The surface this nanobody covers lies toward the C-terminal end of an alpha-glutamyl/putrescinyl thymine pyrophosphorylase clade 3 domain-containing protein from Salmonella enterica, and is built from helices and adjoining loops. All structures and effects described here are computed, with each outcome reflecting a model's assessment of the interface rather than a measurement.

Target sequence: MSYINWVESFGDHVGLISHYENTYPDRKQRFRVLYKSMNNVLRFGRTAKFDFLTMLEKLNIMDIEADSTYMAEATGPRRGANLLFGGSTSNIYSTTLLENWVSELDSYLNVGMQVMEDSLCNWQKSPERFIRFRG

Starting nanobody: QVQLQESGGGLVQAGGSLRLSCAASGSISDFDILGWYRQAPGKQRELVAVIILIFLMYADSVKGRFTISRDNAKNTVYLQMDSLRPEDTAVYYCNALRLGTRLLAYWGQGTQVTVSS

In silico complex, binder last:
């Protein structure tokens, strides 16, 4: 379905926001349900969904928060997580395990999953620097 | 067990500078992440600056004013704090993380920084 048709299924943007904020009390649950509901929206791949929803949070348009990096559907953050925890961008570990480790790390850093996702994606762009640092 | 000991805190006027040091009882090269956090009265602990392997991250509130660095030969992590403001007043904690199948975390005891107006 188109983005416009998806919004119109809630009436309008105000109706969409009200639906999720009234139905789901937890900010992270709202993000996850929204992310999944957009699976059928044309031209919204994983990156577009993640970036769109995190933008709504940053602009205070909607009270949501990313619950994970959604790295199972993205190459950049997945490569970054394998590099950070495994020393190589190769897919050694399951994305479930990597997401758990990223979440545990953020319990110390406390920067949030959007910042973690962006950082992991940026770090994987210079993998040789990680290899030289560790070895 | 690795022990971390902060020093260099104190009272300073706004606009002034301080350099915090965090001395480790073992090699800091064994850690993947080294950083400084702070906690003001009645607030949650927040990240100030961290070295993640070779990458640096800073809180937006301190970018351009604070600099994190390390000296592996001295097993010491530093936080250079310039252009200090009263809102930088907090207890500053050093932290070291070793990544792996189980994350290991070590904290210092904290050093008080007080910035007067």
């Amino acid at each position: 379905m188109s983005y416009i048709n998806w919004v119109e299924s809630f009436g309008d943007h105000v109706g969409l926001i009200s639906h999720y904020e009234n139905t789901y009390p937890d900010r992270k649950q709202r993000f996850r349900v929204l992310y999944k509901s957009m699976n059928n929206v044309l031209r919204f791949g994983r990156t577009a969904k993640f970036d769109f929803l995190t933008m709504l949070e940053k602009l205070n348009i909607m009270d949501i928060e990313a619950d994970s990096t959604y790295m199972a559907e993205a190459t950049g953050p997945r490569r970054g997580a394998n590099l950070l925890f495994g020393g190589s961008t190769s897919n050694i570990y399951s994305t479930t395990l990597l997401e758990n480790w990223v979440s545990e790390l953020d319990s110390y850093l406390n920067v949030g999953m959007q910042v973690m996702e962006d950082s992991l994606c940026n770090w994987q762009k210079s993998p040789e620097r990680f290899i030289r640092f560790r070895g | 067990q690795v022990q971390l000991q902060e020093s260099g805190g104190g009272l300073v006027q706004a606009g002034g500078s301080l350099r915090l040091s965090c001395a480790a009882s073992g090699s800091i090269s064994d850690f993947d992440i080294l950083g400084w956090y702070r906690q003001a009265p009645g607030k949650q602990r927040e990240l100030v600056a961290v070295i993640i392997l070779i990458f640096l991250m800073y809180a937006d509130s301190v970018k351009g004013r604070f600099t994190i660095s390390r000296d592996n030969a001295k097993n010491t992590v530093y936080l250079q704090m310039d252009s200090l403001r009263p809102e930088d007043t907090a207890v500053y904690y050093c932290n070291a993380l070793r990544l792996g199948t189980r994350l290991l975390a070590y904290w210092g005891q904290g050093t008080q920084v007080t910035v007067s107006s």

Numbering runs sequentially along each chain, not by an antibody scheme. Every swap is in the nanobody, and each trial is built on and compared with the best design so far, the current lead.

Trial 1 combines Ile54Phe in CDR2 with Leu99Met in CDR3. Ile54 rests against target Arg129 and Phe133, and Leu99 against target Leu84 and Phe85. The variant ranks far worse, and the model cannot place it reliably. Both replacements remain hydrophobic, so shape is the likelier problem, though either could be responsible.

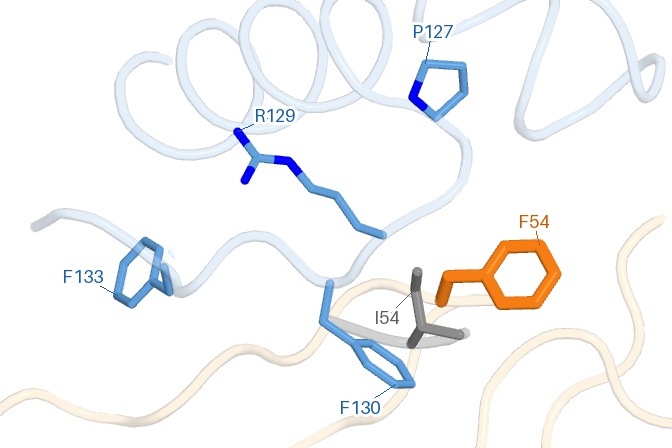
Ile54Phe near target Arg129 and Phe133, with the old side chain gray, the new one orange and target residues blue. Each close-up shows one of several predicted models, with close polar atoms joined by dashes; the text goes by what most predictions agree on, which may be fewer bonds.

Trial 2 makes Asp30Ser in CDR1 and Leu103Met in CDR3. Asp30 has no lasting contact, while Leu103 lies on target Glu104, Leu105 and Tyr108. The modelled interaction gets stronger, and both swaps enter the current lead. Ser30 stays clear of the target, and Met103 keeps leucine's partners while adding target Phe85. Methionine's longer, flexible chain plausibly helps, although the two swaps are not separated.

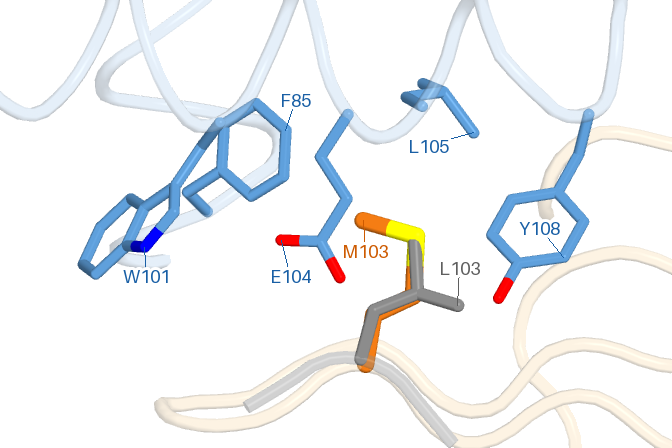
Leu103Met beside target Phe85, Glu104, Leu105 and Tyr108.

Trial 3 pairs Ile52Val in CDR2 with Ala105Gly in CDR3. The old residues touch target Trp123 and Tyr108, respectively. This is expected to be a much weaker binder, with no dependable pose. Each swap removes a methyl group beside an aromatic ring, and glycine may also loosen the loop.

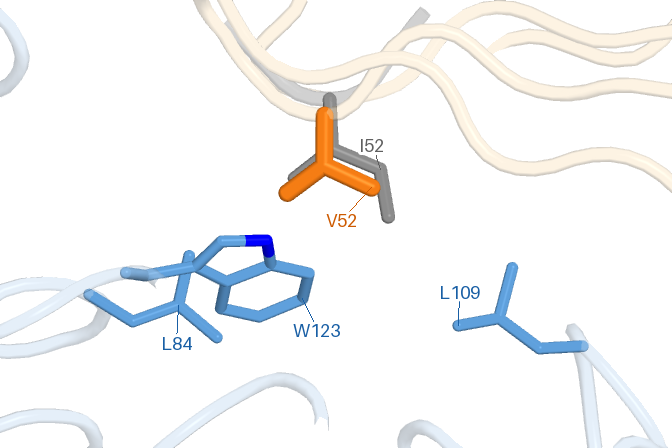
Ile52Val near target Leu84, Leu109 and Trp123.

Trial 4 introduces Ile52Tyr and Met57Asn, replacing two CDR2 residues that lean on target Trp123. The modelled interaction gets much weaker. Tyr52 touches target Trp123 and Leu109, while Asn57 leaves the tryptophan for target Val111 and a hydrogen bond to the Leu109 backbone. Nearby framework contacts also rearrange. The bulky ring may crowd the site, or the polar amide may be a poor substitute for methionine.

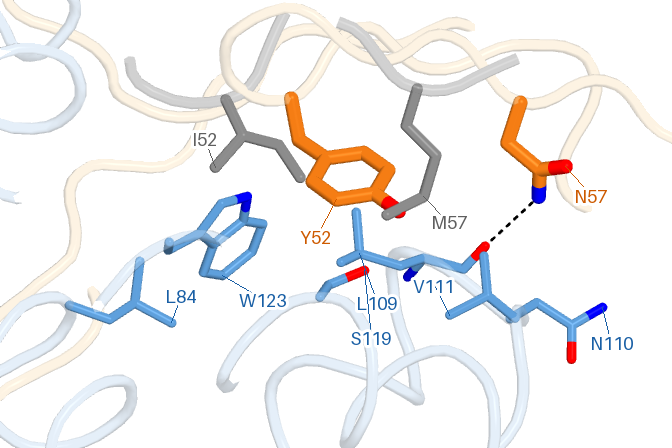
Ile52Tyr and Met57Asn among target Leu109, Val111 and Trp123.

Trial 5 makes Met103Leu and Ala105Ser. Both old residues contact target Tyr108, and Met103 also meets target Phe85, Glu104 and Leu105. The design ranks worse. Leu103 loses Phe85, while Ser105 stays on Tyr108. This fits a benefit from methionine's reach, but a hydroxyl beside the tyrosine ring could also carry a cost.

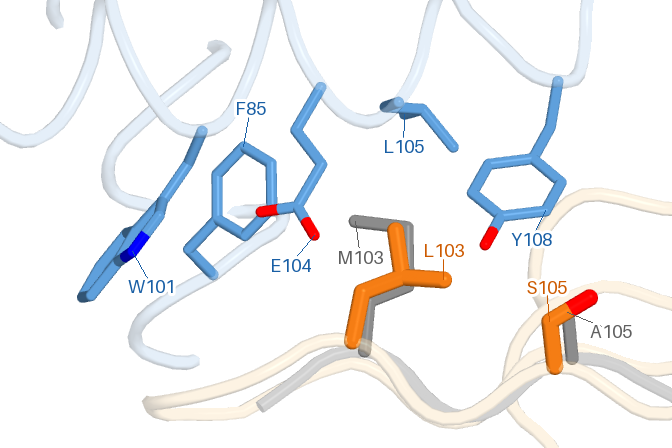
Met103Leu and Ala105Ser near target Phe85, Leu105 and Tyr108.

Trial 6 tests Asp32Glu and Ile33Leu in CDR1. In the current lead, Asp32 only grazes target Arg134, and Ile33 sits on target Leu105. A weaker binder is expected. Glu32 finds no consistent partner, and Leu33 touches target Leu109 as well as Leu105, while framework Tyr37 loses its packing on Leu109. The differently branched leucine may disturb its neighbours, though the glutamate could equally be at fault.

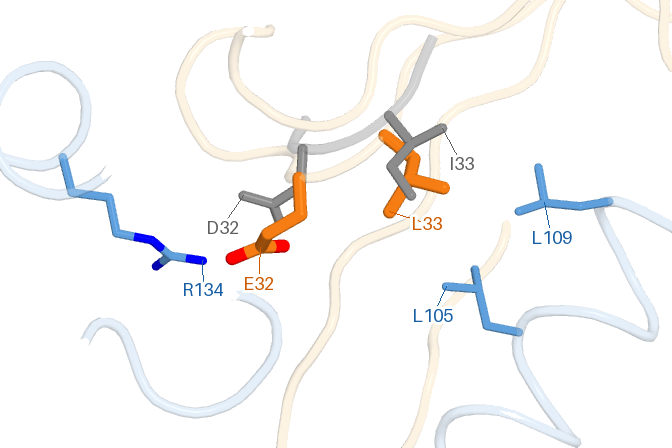
Asp32Glu and Ile33Leu with target Leu105, Leu109 and Arg134.

Trial 7 combines Ile52Trp with Leu97Tyr in CDR3. Ile52 contacts target Trp123, and Leu97 contacts target Tyr108. The pair ranks far worse, and the prediction settles on no trustworthy arrangement. One or both large rings probably exceed the space available.

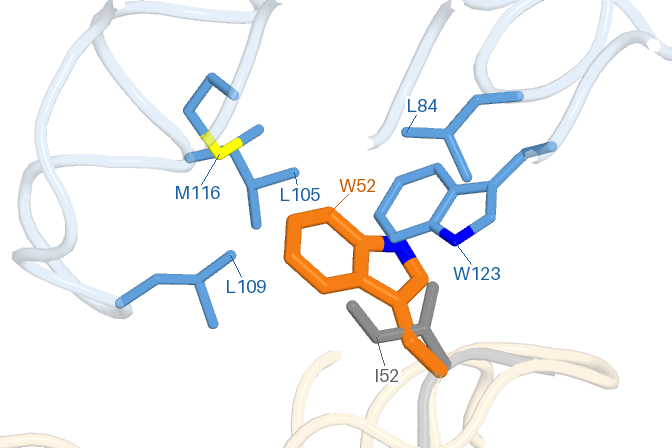
Ile52Trp, overlaid on the earlier design's pose, near target Leu84, Leu109 and Trp123.

Trial 8 makes Asp32Gly alone, replacing the aspartate that brushes target Arg134. The modelled interaction weakens. Gly32 holds no contact, and framework Tyr37 and Leu47 lose their packing on target Leu109 and Val111, respectively. Even with little direct contact, aspartate may supply a useful negative charge near the target's arginines or steady CDR1.

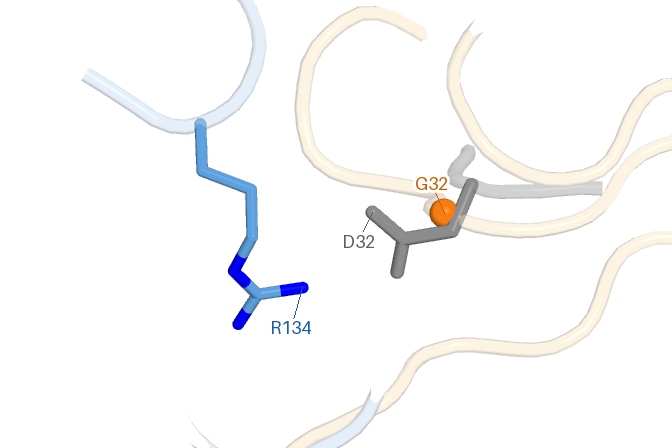
Asp32Gly near target Arg134.

Trial 9 pairs Met57Arg with Leu97Ile. Met57 lies against target Trp123, and Leu97 against target Tyr108. The result ranks worse. Arg57 gives up the tryptophan and hydrogen bonds to target Ser119, while Ile97 keeps Tyr108. As with Asn57, a polar bond may not repay the lost hydrophobic contact, though neither swap at 57 is tested alone.

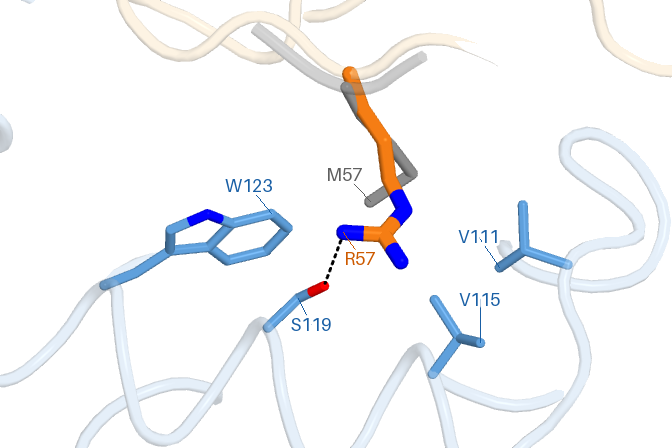
Met57Arg among target Val111, Val115, Ser119 and Trp123.

Trial 10 makes Ile33Val, at the CDR1 residue resting on target Leu105. It is expected to be a stronger binder and becomes the current lead. Val33 has only a glancing contact with Leu105, but nanobody Val50 now meets target Leu109, and Met57 gains target Val111. The smaller side chain may let its neighbours settle closer. The Val50 contact also appears in variants that rank worse, so it cannot explain the gain alone.

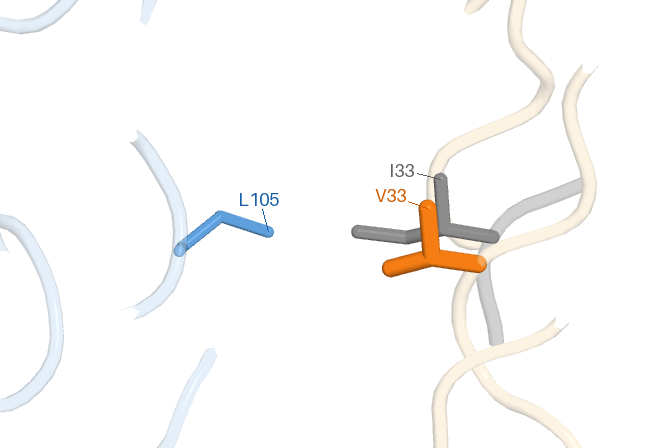
Ile33Val beside target Leu105.

Trial 11 introduces Leu53Arg and Phe55Leu in CDR2. Leu53 touches target Leu84 and Phe130, and Phe55 touches target Trp123, Arg129 and Phe130. The modelled interaction gets far weaker, and the nanobody shifts on the target. Arg53 contacts target Leu84 and Trp123 and hydrogen bonds to the Leu84 backbone, while Leu55 moves to target Ile131. Nanobody Ile52 and Met57 both lose Trp123. Adding a charge, removing a ring or both apparently unseats this hydrophobic cluster.

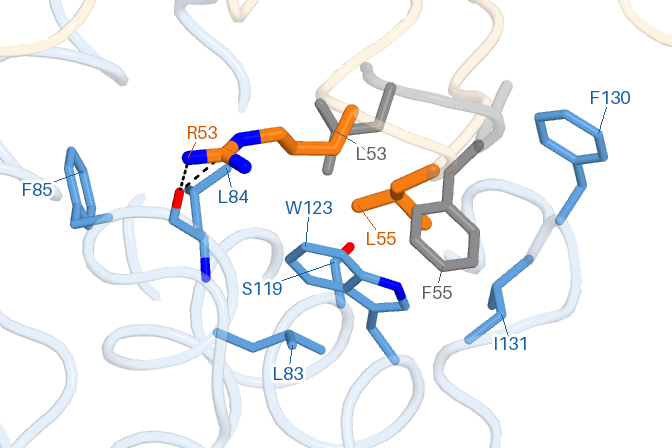
Leu53Arg and Phe55Leu near target Leu84, Trp123, Phe130 and Ile131.

Trial 12 makes Thr101Ala in CDR3, where the threonine rests on target Trp101. The ranking is essentially unchanged, and the current lead stays. Ala101 hardly reaches the tryptophan, which suggests this contact contributes little.

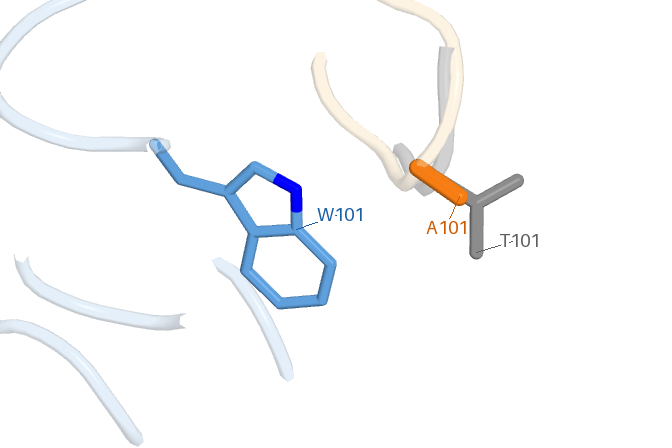
Thr101Ala beside target Trp101.

Trial 13 makes Leu99Ala, at the CDR3 residue lying on target Leu84 and Phe85. A much weaker binder is expected, and no reliable pose emerges. With only one swap involved, the loss traces to Leu99, whose side chain probably anchors the loop on a hydrophobic patch that alanine is too short to cover.

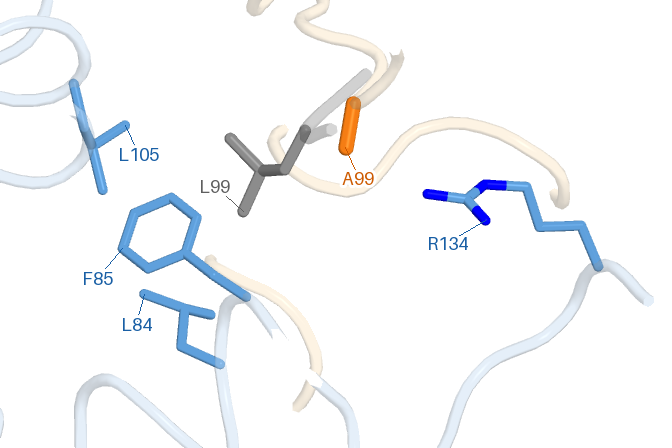
Leu99Ala, overlaid on the earlier design's pose, near target Leu84 and Phe85.

Trial 14 combines Ile54Val with Thr101Ala. Ile54 now contacts target Arg129 and Ile131, and Thr101 contacts target Trp101. The design ranks better, and both swaps carry into the current lead. Val54 keeps both partners and adds target Phe133, while Ala101 again just skims the tryptophan. Since Thr101Ala alone makes little difference, valine likely supplies the gain, its compact shape perhaps nestling more closely against the target loop.

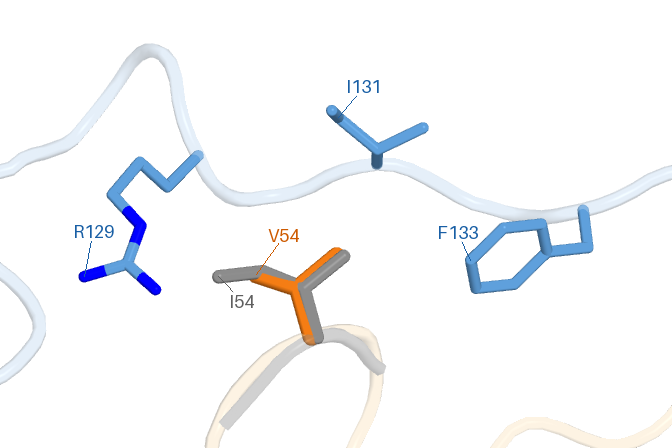
Ile54Val among target Arg129, Ile131 and Phe133.

Trial 15 pairs Val50Met with Phe55Ala in CDR2. Val50 sits on target Leu109, and Phe55 on target Trp123, Arg129 and Phe130. The variant ranks far worse, with its placement left uncertain. Losing the phenyl ring is a plausible cause, consistent with trial 11, but the longer Met50 could also crowd the interface.

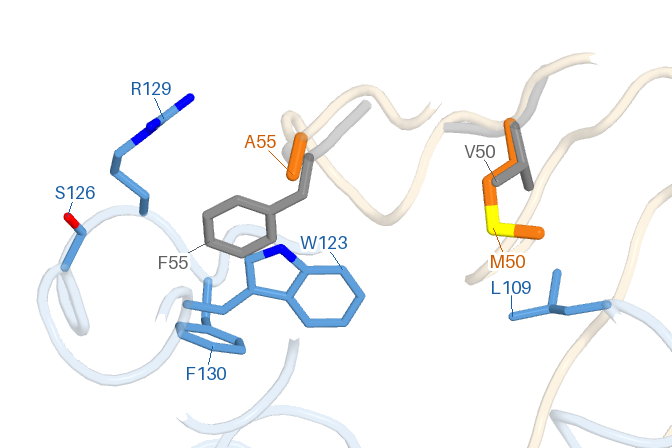
Val50Met and Phe55Ala, overlaid on the earlier design's pose, near target Leu109, Trp123 and Phe130.

Trial 16 makes Asp32Asn in CDR1 and Gly100Leu in CDR3. Asp32 now forms a salt bridge with target Arg132, and Gly100 lightly touches target Trp101. The modelled interaction becomes much weaker, and the pose moves. Asn32 and Leu100 only brush target Leu84 and Phe85, respectively. The neutral amide cannot keep the salt bridge, and leucine may restrict a bend that glycine allows, so either could contribute.

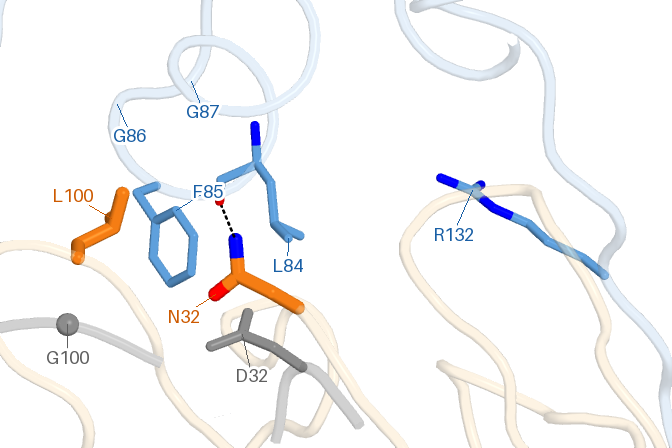
Asp32Asn and Gly100Leu near target Leu84, Phe85 and Arg132.

Trial 17 makes Leu53Phe, where the leucine contacts target Leu84, Phe130 and Arg132. This is expected to be a weaker binder. Phe53 keeps the first two partners but loses Arg132. Nanobody Asp32 also loses its salt bridge to that arginine, and framework Arg70 and Trp107 lose target Phe133 and Tyr108, respectively. The larger ring seems to disrupt the surrounding fit.

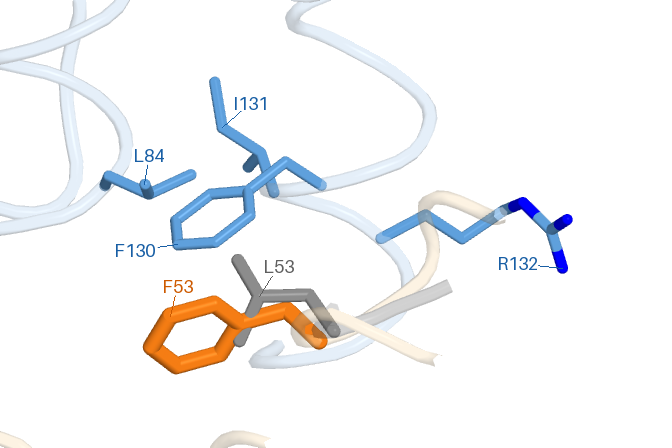
Leu53Phe among target Leu84, Phe130 and Arg132.

The best design overall comes from trial 14 and carries Asp30Ser, Ile33Val, Ile54Val, Thr101Ala and Leu103Met. It ranks far better than the starting nanobody, and its interface is predicted with confidence.

Final nanobody: QVQLQESGGGLVQAGGSLRLSCAASGSISSFDVLGWYRQAPGKQRELVAVIILVFLMYADSVKGRFTISRDNAKNTVYLQMDSLRPEDTAVYYCNALRLGARMLAYWGQGTQVTVSS

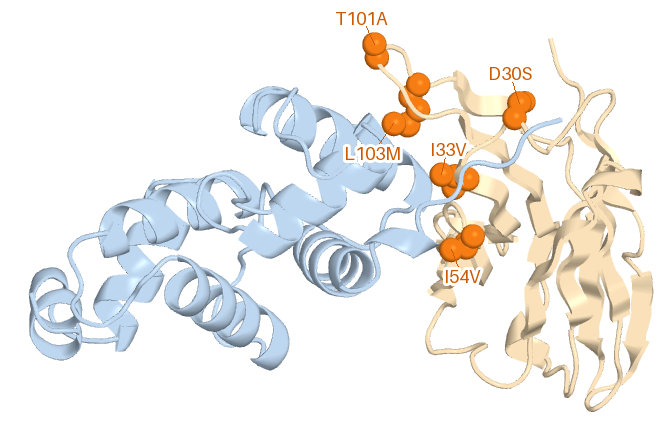
The whole final complex, with the target pale blue, the nanobody pale orange and side chains that differ from the start shown as orange spheres.

The predictions favor a binder that covers this target's hydrophobic patches with closely fitted side chains. Nanobody Leu99 on target Leu84 and Phe85 is the clearest anchor, with flexible Met103 reaching from target Phe85 to Tyr108. Nanobody Tyr37, Leu47, Val50, Leu97, Ala105 and Trp107 cover target Tyr108 and Leu109. Around target Trp123 and Phe130, the preferred CDR2 set is aliphatic Ile52 and Leu53, aromatic Phe55 and nonpolar Met57, although the evidence for 52, 55 and 57 comes only from paired swaps. Compact valines suit nanobody positions 33 and 54, aspartate suits 32 beside the target's arginines, and 101 tolerates alanine.

The predictions argue against shortening Leu99, removing Asp32 or enlarging Leu53. Less directly, they disfavor large rings at nanobody positions 52, 54 and 97, and exchanging hydrophobic packing in CDR2 for hydrogen bonds.